The target here is a lipocalin-like domain-containing protein from Pseudomonas, and the binder is a 70-residue minibinder. Lipocalin-type folds are typically small beta barrels, many of which carry greasy ligands. The two sequences come first, because everything below refers to residues by number.

Target sequence: MALVAVLSGIATIYATFHETNPNNPRFIGRWTTDYTYPITNGTFEFKGMTEYFRNGRYNVNGIVFVDGTVEAKPYRLEYSVNGAGSWTADSSLLSFTLADMKSIPKSYVINGTAISPSLVAKFAGPSLPNFSDGLASGASDELKILMINDNEITLEGKDPAGNAFTLQTYRQH

Starting binder sequence: SEIDQAFQLIEVFLFLMPHKENYKFGPEVSEEAVKELARRAKKRYADSNYDIYYFYDEELGIWVIRFKLR

Co-folded model of the target and the binder:
């Protein structure tokens, strides 16, 4: 009878944990993505990886590309980015907050002229992390879960103009 | 030129983030460079709702151009 009593106690604790789990466990792990959305006269793209932890934290890292025109002059900006924050998810919504973001310029081509990374760092270095507002929009407060399985998640978000866009993420094994 | 490219950076960033109030420079940028960039910004954005001026941020140890919407 001692073995039965022990198993009963373990089952009770286990049921309690499952009933109070605040996060969708399918998200836990490392996921790669490549998504785009339109911006004024241009396009934002993020290629990277997000890792969701059971404790409700996440890390994100990758490359941001911003392409477009300013008064008919083309530009293409590239940043290496690293971010961290918190997440929750149920069966239909992924909610997250970006708590910290670091970005490092990789390439700036404006009106056909490549601007050296050292010149960008000198004249815009303290201002370059300010693209975190655009990444905060791409890391919006809530995304709809359109599909989720063990290897793939399809999410729906809103771009800065409020238009829907979709992104797909793939589990990294 | 270096100043021309620095101004192109300002134009693109202001276009992408029009509500950003402060454009912060690296610590090695001289007052002379910031003064010239601010002069160009005042001419370039003369028709805008921006009040444009520059100042030294003592806490950060850097020059700043402020683009303040009226």
């Amino acid at each position: 009878m001692a073995l039965v009593a022990v198993l009963s106690g373990i089952a009770t604790i286990y049921a309690t944990f499952h009933e109070t789990n605040p996060n969708n466990p399918r998200f836990i792990g490392r996921w790669t993505t490549d998504y785009t959305y339109p911006i004024t006269n241009g396009t934002f793209e993020f290629k990277g990886m997000t890792e969701y932890f059971r404790n409700g934290r996440y890390n994100v890292n990758g490359i941001v590309f911003v392409d477009g025109t300013v008064e008919a002059k083309p530009y293409r900006l590239e940043y290496s980015v690293n971010g961290a924050g918190s997440w929750t998810a149920d069966s239909s919504l992924l909610s997250f907050t970006l708590a910290d973001m670091k970005s490092i310029p990789k390439s700036y081509v404006i009106n056909g002229t490549a601007i050296s990374p050292s010149l960008v760092a000198k004249f815009a270095g303290p201002s370059l992390p300010n693209f975190s507002d655009g990444l905060a929009s791409g890391a919006s407060d809530e995304l709809k879960i359109l599909m989720i399985n063990d290897n793939e998640i399809t999410l729906e978000g809103k771009d800065p103009a409020g238009n829907a866009f979709t992104l797909q993420t793939y589990r990294q094994h | 030129s270096e100043i021309d490219q620095a101004f192109q950076l300002i134009e693109v960033f202001l276009f992408l983030m029009p509500h950003k109030e402060n454009y912060k420079f690296g610590p090695e940028v001289s007052e002379e460079a910031v003064k010239e960039l601010a002069r160009r910004a005042k001419k370039r954005y003369a028709d805008s709702n921006y009040d444009i001026y520059y100042f030294y941020d003592e806490e950060l140890g850097i020059w700043v151009i402020r683009f303040k919407l009226r």

In the starting model, the binder's first helix did most of the work. Its Leu9 and Val12 sat against a greasy patch on the target made by Tyr75, Tyr108, Ile110, Ile115 and Val120. Near the start of that helix, Glu2 formed a salt bridge with the target's Lys122 and packed on Leu119 and Phe123, while Ala6 also leaned on Phe123. Farther along, Phe13 lay against Tyr108, Ala124 and Leu128, and Phe15 against Asn41 and Val70. The binder's first strand and the loop after it ran beside the target's 122–127 stretch, with Tyr23, Phe25 and Val29 all touching Phe123. From the second helix, Leu37 reached Phe123 too, and Arg44 paired with Glu71.

Both the structures and the effects on binding described here were computed with a structure prediction model; nothing was measured in a lab. Each step changed one or more binder residues in the best design so far, called the parent sequence.

The first step was Val12 to Gln, in the middle of the binder's first helix. Val12 packed on the target's Tyr75 and Ile110. The change was predicted to diminish binding, so Val12 stayed. Gln12 still lay against the same two residues, but the neighboring Gln8 lost its contact with Ile110. A likely reason is that a polar amide gains little from greasy surroundings and pays a price for leaving water.

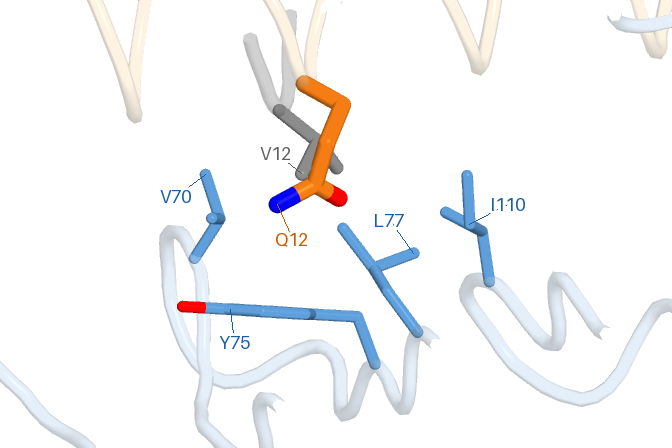
Val12 to Gln in the binder, with the old side chain in gray, the new one in orange, and the target's Val70, Tyr75, Leu77 and Ile110 in blue. These views use one predicted model apiece and draw its polar contacts as dashes; the text counts only contacts that most of the models share.

The second step combined three changes along the same helix: Ala6 to Trp, Val12 to Gln and Leu16 to Phe. Ala6 packed on the target's Phe123, Val12 on Tyr75 and Ile110, and Leu16 on Tyr75. Together they were predicted to diminish binding severely, and the parent sequence was kept. The model did not settle on a trustworthy placement for this variant, so there are no new contacts to interpret. Gln12 had already looked unfavorable alone, but the shares of the two larger aromatic side chains cannot be separated.

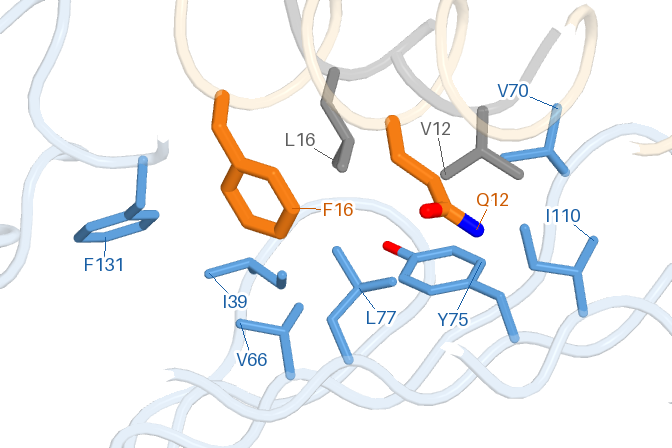
Val12 to Gln and Leu16 to Phe in the binder, near the target's Ile39, Val66, Val70, Tyr75, Leu77, Ile110 and Phe131.

Next came Lys20 to Tyr, in the loop after the first helix. Lys20 made only marginal contact with the target's Asp133. This change was predicted to leave binding about where it was, and Lys20 was retained. Tyr20 found no lasting partner on the target. Since the lysine had contributed so little contact, there was probably not much to lose.

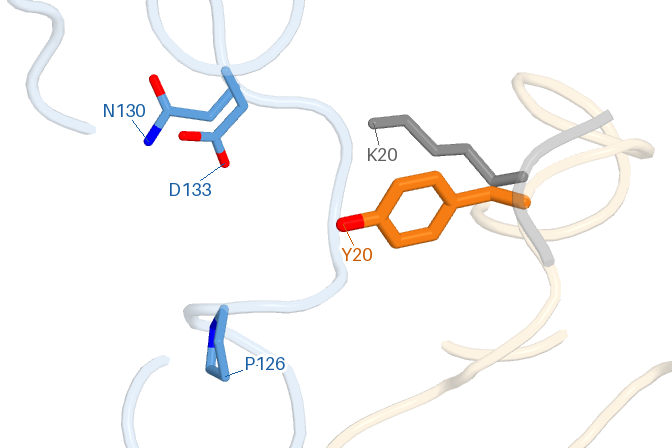
Lys20 to Tyr in the binder, near the target's Pro126, Asn130 and Asp133.

The fourth step was Phe13 to Leu, toward the end of the first helix. Phe13 packed on the target's Tyr108, Ala124 and Leu128. The change was predicted to boost binding, and Leu13 joined the parent sequence. The new side chain packed on Pro129 instead. On paper that is less contact, not more, so the contacts do not explain the gain; a smaller greasy side chain may simply have been easier to accommodate.

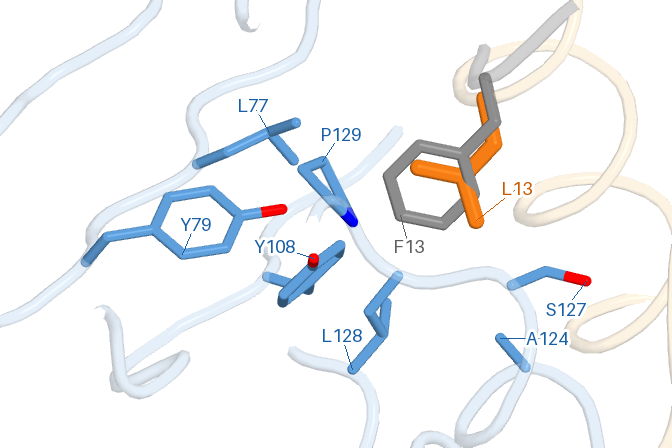
Phe13 to Leu in the binder, near the target's Leu77, Tyr79, Tyr108, Ala124, Ser127, Leu128 and Pro129.

Three changes followed together: Gln8 to Arg, Tyr23 to Phe and Val29 to Phe. Gln8, in the first helix, packed on the target's Ile110. Tyr23, in the first strand, used its side chain to hydrogen-bond to the backbone of Phe123 and packed on Ala124 and Ser127. Val29, in the following loop, packed on Lys122 and Phe123. The combination was predicted to be heavily damaging to binding, and none of it was carried forward. Arg8 stayed on Ile110, and Phe29 kept both of its predecessor's contacts while adding Leu119. Phe23, however, lost the hydrogen bond and most of its contact. Nearby, Glu2 came away from Phe123, Gln5 from Leu119 and Leu9 from Ile115. The bulkier Phe29 may have pushed these neighbors aside, but the step cannot say which change did the harm.

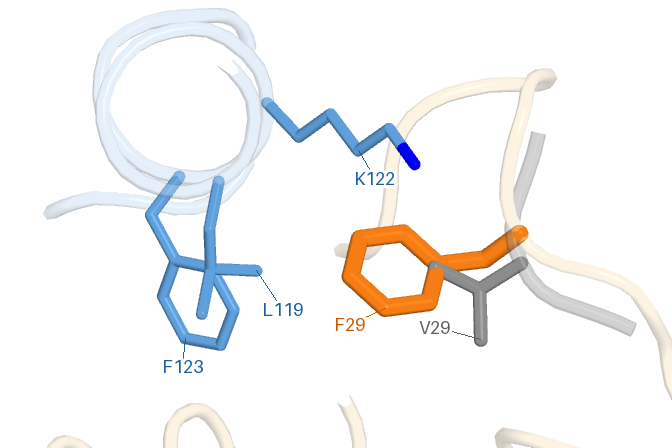
Val29 to Phe in the binder, near the target's Leu119, Lys122 and Phe123.

Glu2 to Val was tried next, near the start of the first helix. Glu2 packed on the target's Leu119 and Phe123 and held a salt bridge with Lys122. Predicted binding became weaker, so Glu2 remained. The whole binder shifted in the model, leaving Val2 only grazing Thr113 and Ile115. New polar contacts appeared, including a salt bridge from the binder's Asp4 to Lys73, but Gln5 and Ala6 lost their packing on Ile115, Leu119 and Phe123. Valine has no charge to offer Lys122, which probably contributed to the loss.

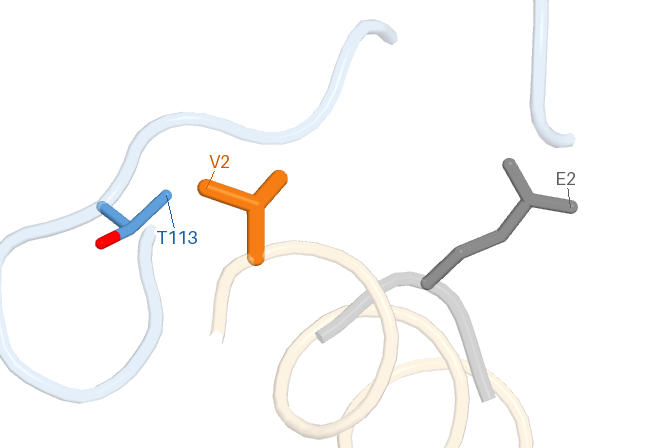
Glu2 to Val in the binder, with the old binder laid onto the new pose, near the target's Thr113.

The seventh step made three changes: Gln8 to Leu, Phe15 to His and Asn22 to His. Gln8 packed on the target's Ile110. Phe15, farther along the first helix, packed on Thr40, Asn41 and Val70. Asn22, in the first strand, just brushed Ser127. As a set they were predicted to boost binding, and all three entered the parent sequence. Leu8 kept Ile110 and added Lys73. His15 hydrogen-bonded to the backbone of Thr40 while packing on Thr40, Val70 and Tyr75. His22 still just brushed Ser127. A greasy side chain at 8 and a more polar one at 15 appear to suit their surroundings, though the gain belongs to the set and not to any one member.

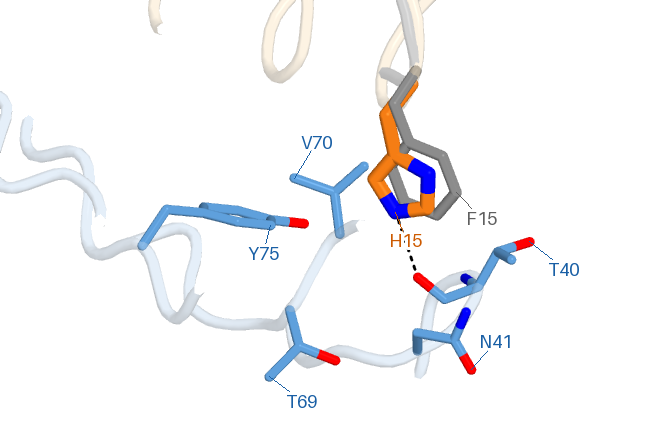
Phe15 to His in the binder, near the target's Thr40, Asn41, Thr69, Val70 and Tyr75.

Attention moved to the second helix with Leu37 to Tyr. Leu37 packed on the target's Phe123. The predicted effect was a large loss of binding, and Leu37 was kept. Tyr37 had no lasting contact with the target, and the disturbance spread: Tyr23 lost both its hydrogen bond to the backbone of Phe123 and its packing on Ala124. Tyrosine's extra size and polar hydroxyl probably fit poorly where a compact, greasy side chain had been.

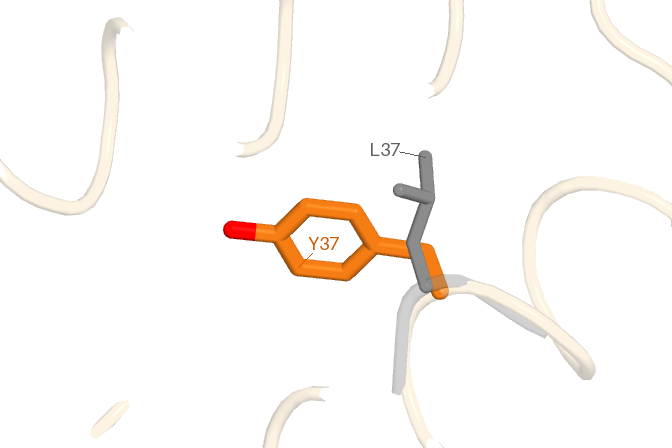
Leu37 to Tyr in the binder, with the old binder laid onto the new pose and no target residue close enough to be drawn.

Another trio came next: Glu11 to Tyr, Val12 to Leu and Met17 to Ser. Glu11 formed a salt bridge with the target's Lys73, Val12 packed on Tyr75, Leu77 and Ile110, and Met17, just past the helix, packed on Pro129. The trio was predicted to diminish binding, and the parent sequence stood. Tyr11 packed on Val70 and Glu71 and hydrogen-bonded to Glu71, and Leu12 kept all of valine's contacts. But Ser17 touched nothing steadily, and His15 lost its hydrogen bond to Thr40. Losing the charge pairing with Lys73 and the greasy contact with Pro129 may both have counted; the step does not separate them.

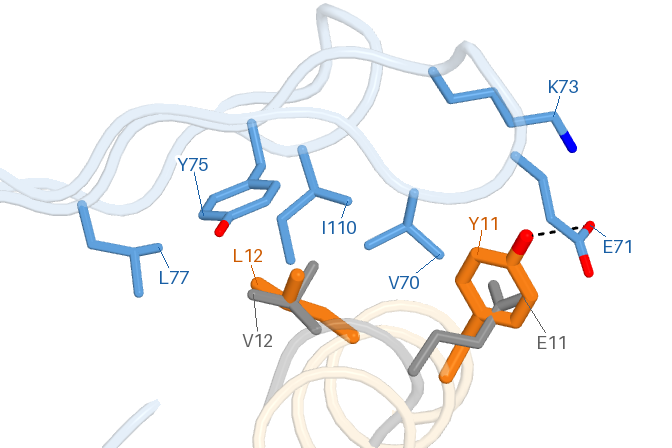
Glu11 to Tyr and Val12 to Leu in the binder, near the target's Val70, Glu71, Lys73, Tyr75, Leu77 and Ile110.

Step ten altered Ala6 to Glu, Leu8 to Lys and Glu11 to Asp. Ala6 packed on the target's Phe123, Leu8 on Lys73 and Ile110, and Glu11 paired with Lys73. Predicted binding fell sharply, and all three were dropped. Glu6 packed on Leu119 instead of Phe123, Lys8 kept only Ile110, and the shorter Asp11 no longer reached Lys73, merely grazing Val70. Replacing a greasy residue with a positive one while giving up the acid's pairing with Lys73 is a plausible cause, though the blame is shared among the three.

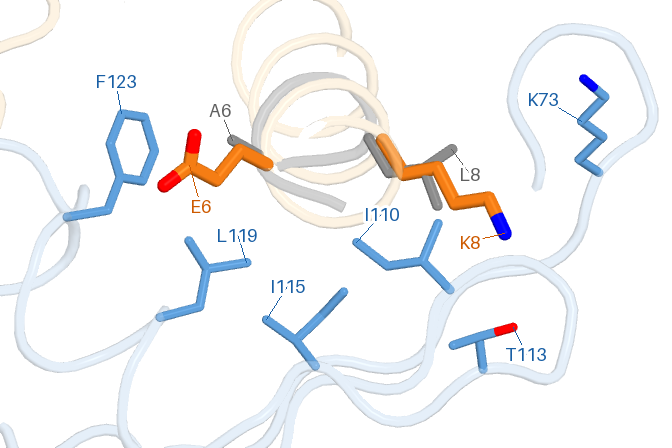
Ala6 to Glu and Leu8 to Lys in the binder, near the target's Lys73, Ile110, Thr113, Ile115, Leu119 and Phe123.

His15 to Asp then tested position 15 alone. His15 hydrogen-bonded to the backbone of the target's Thr40 and packed on Thr40, Val70 and Tyr75. Predicted binding hardly moved, and His15 stayed. Asp15 gave up the bond to Thr40 but formed hydrogen bonds with Asn41 and Tyr75, and it still packed on Val70. One set of polar contacts seems to have stood in for another.

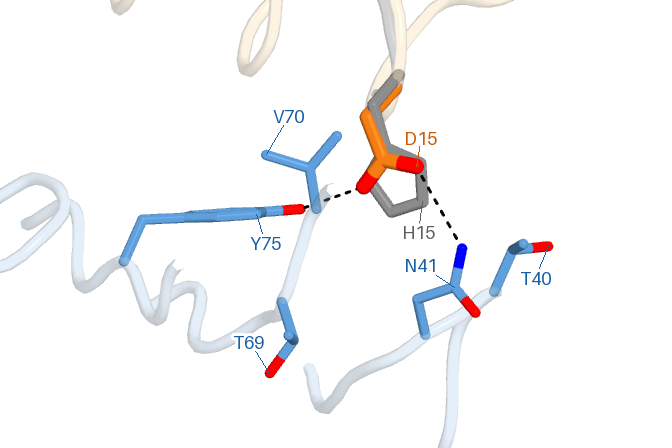
His15 to Asp in the binder, near the target's Thr40, Asn41, Thr69, Val70 and Tyr75.

Tyr23 to Phe, seen earlier in a group, was now tried by itself. Tyr23's side chain hydrogen-bonded to the backbone of the target's Phe123, and the residue packed on Ala124 and Ser127. The prediction was essentially unchanged, and Tyr23 was kept. Phe23 held its packing on Ala124 and Ser127 and lost only the hydrogen bond. The shared aromatic ring probably matters more here than the hydroxyl.

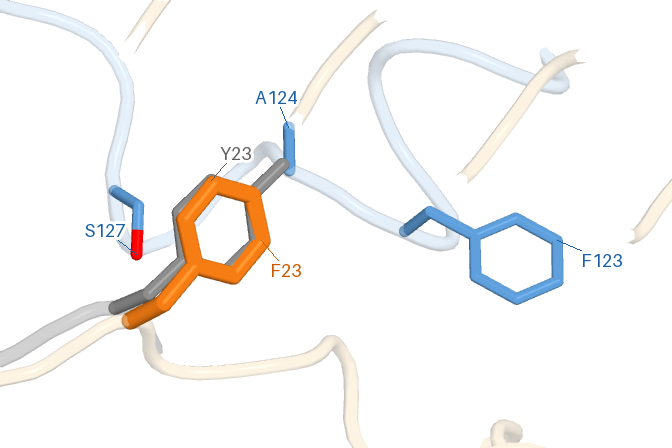
Tyr23 to Phe in the binder, near the target's Phe123, Ala124 and Ser127.

Glu11 to Ala likewise examined one position in isolation. Glu11 formed the salt bridge with the target's Lys73. The change was predicted to diminish binding, and Glu11 stayed. Ala11 only grazed Val70, and the binder's Arg44 lost its packing on Glu71. The simplest reading is that Lys73 was left without its negatively charged partner.

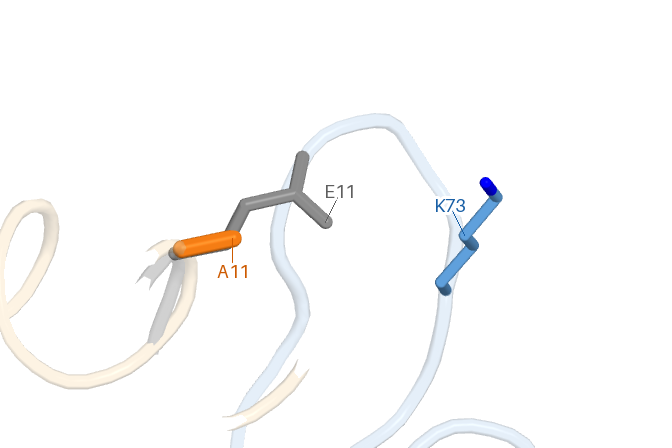
Glu11 to Ala in the binder, near the target's Lys73.

Val29 to Leu returned to the loop after the first strand. Val29 packed on the target's Lys122 and Phe123. Binding was predicted to suffer, so the valine remained. Leu29 only skimmed Lys122 and lost Phe123, while Tyr23 again lost its hydrogen bond to the Phe123 backbone and its packing on Ala124. The two side chains are equally greasy in character, so size is the likelier issue.

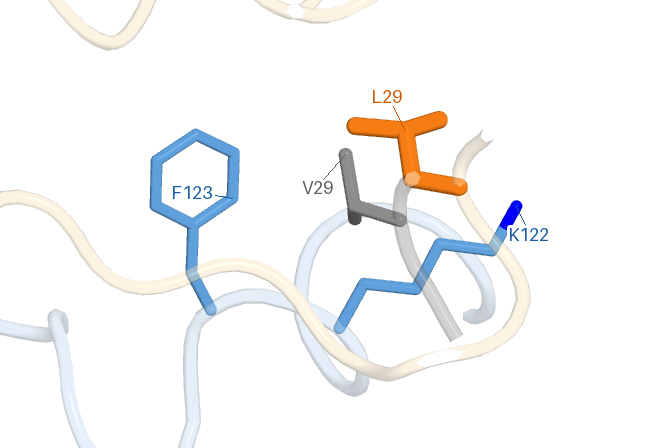
Val29 to Leu in the binder, near the target's Lys122 and Phe123.

The next trio sat in the first helix: Ile3 to Val, Leu9 to Arg and Leu13 to Tyr. Ile3 just brushed the target's Phe123. Leu9 packed on Tyr108, Ile115 and Val120, and Leu13 lightly touched a ring of residues including Tyr108, Ala124 and Pro129. The trio was predicted to diminish binding drastically, and the parent sequence was retained. The model gave no reliable placement, so no new contacts can be described. A charged arginine in Leu9's greasy surroundings is the most obvious suspect, but it was not tested alone.

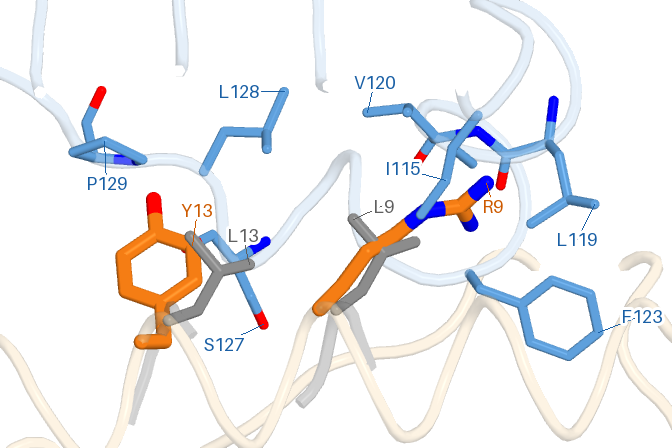
Leu9 to Arg and Leu13 to Tyr in the binder, with the variant laid onto the earlier design's pose, near the target's Ile115, Leu119, Val120, Phe123, Ser127, Leu128 and Pro129.

Step sixteen joined Val12 to Ala, Leu13 to Glu and Arg44 to Lys. Val12 packed on the target's Tyr75, Leu77 and Ile110, Leu13 lightly touched the residues just described, and Arg44, in the second helix, packed on Glu71 and formed a salt bridge with it. The predicted loss was again large, and the parent sequence held. Ala12 only grazed Ile110, and Glu13 only Ser127 and Pro129. Lys44 kept its salt bridge with Glu71 but sat close to the like-charged Lys73. Lost greasy contact at 12 and a charge at 13 probably both hurt, in proportions the step leaves open.

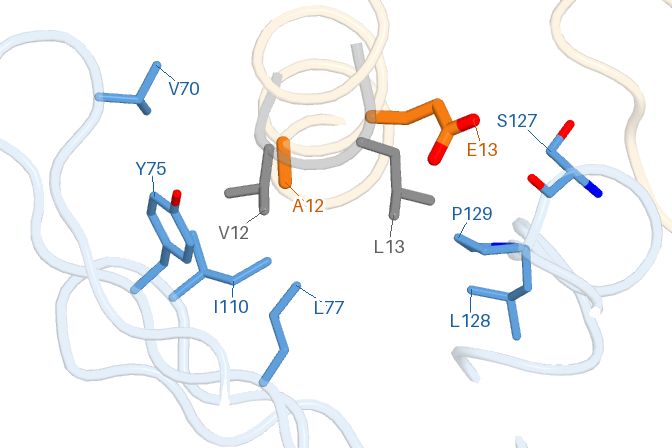
Val12 to Ala and Leu13 to Glu in the binder, near the target's Val70, Tyr75, Leu77, Ile110, Ser127, Leu128 and Pro129.

The best design was therefore the one reached at step seven. It differs from the start by Gln8 to Leu, Phe13 to Leu, Phe15 to His and Asn22 to His, and it is predicted to bind much better than the starting design.

Final binder sequence: SEIDQAFLLIEVLLHLMPHKEHYKFGPEVSEEAVKELARRAKKRYADSNYDIYYFYDEELGIWVIRFKLR

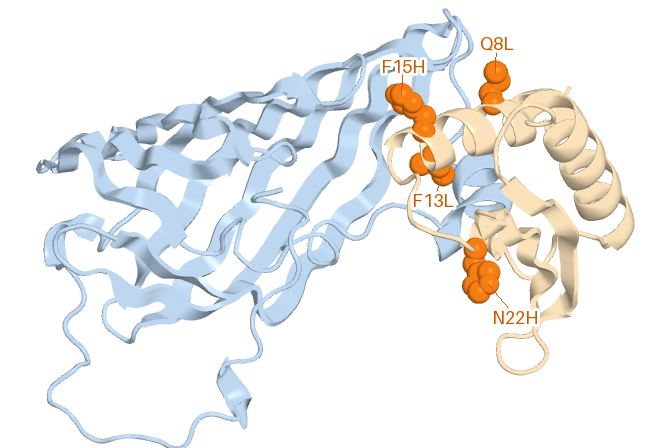
The whole final complex, with the target in pale blue, the binder in pale orange, and the side chains that differ from the start shown as orange spheres.

What does this target want from a binder? The predictions favor a first helix with a greasy face. Val12 belongs against Tyr75, Leu77 and Ile110: glutamine was unfavorable there by itself, and leucine and alanine appeared only in groups that lost. Leu9 fills the pocket of Tyr108, Ile115 and Val120, where a charge is best avoided, though that rests on a grouped step. Leucine was favored over phenylalanine at 13. Leucine at 8 arrived within a winning group, while arginine and lysine there appeared only in losing ones.

Around that face, charges should answer the target's own. The predictions favor an acid at 2 for Lys122 and glutamate at 11 for Lys73, with arginine at 44 facing Glu71. Near Phe123, fit appears to matter most: valine at 29 and leucine at 37 were each preferred to the larger or differently shaped side chains tried, and alanine at 6 was replaced only in groups that lost.

Other positions look more forgiving. Position 15 accepted histidine or aspartate about equally, position 23 tyrosine or phenylalanine, and position 20 lysine or tyrosine. For a new design, the predictions favor protecting the greasy core and its matching charges first, and exploring at these tolerant sites.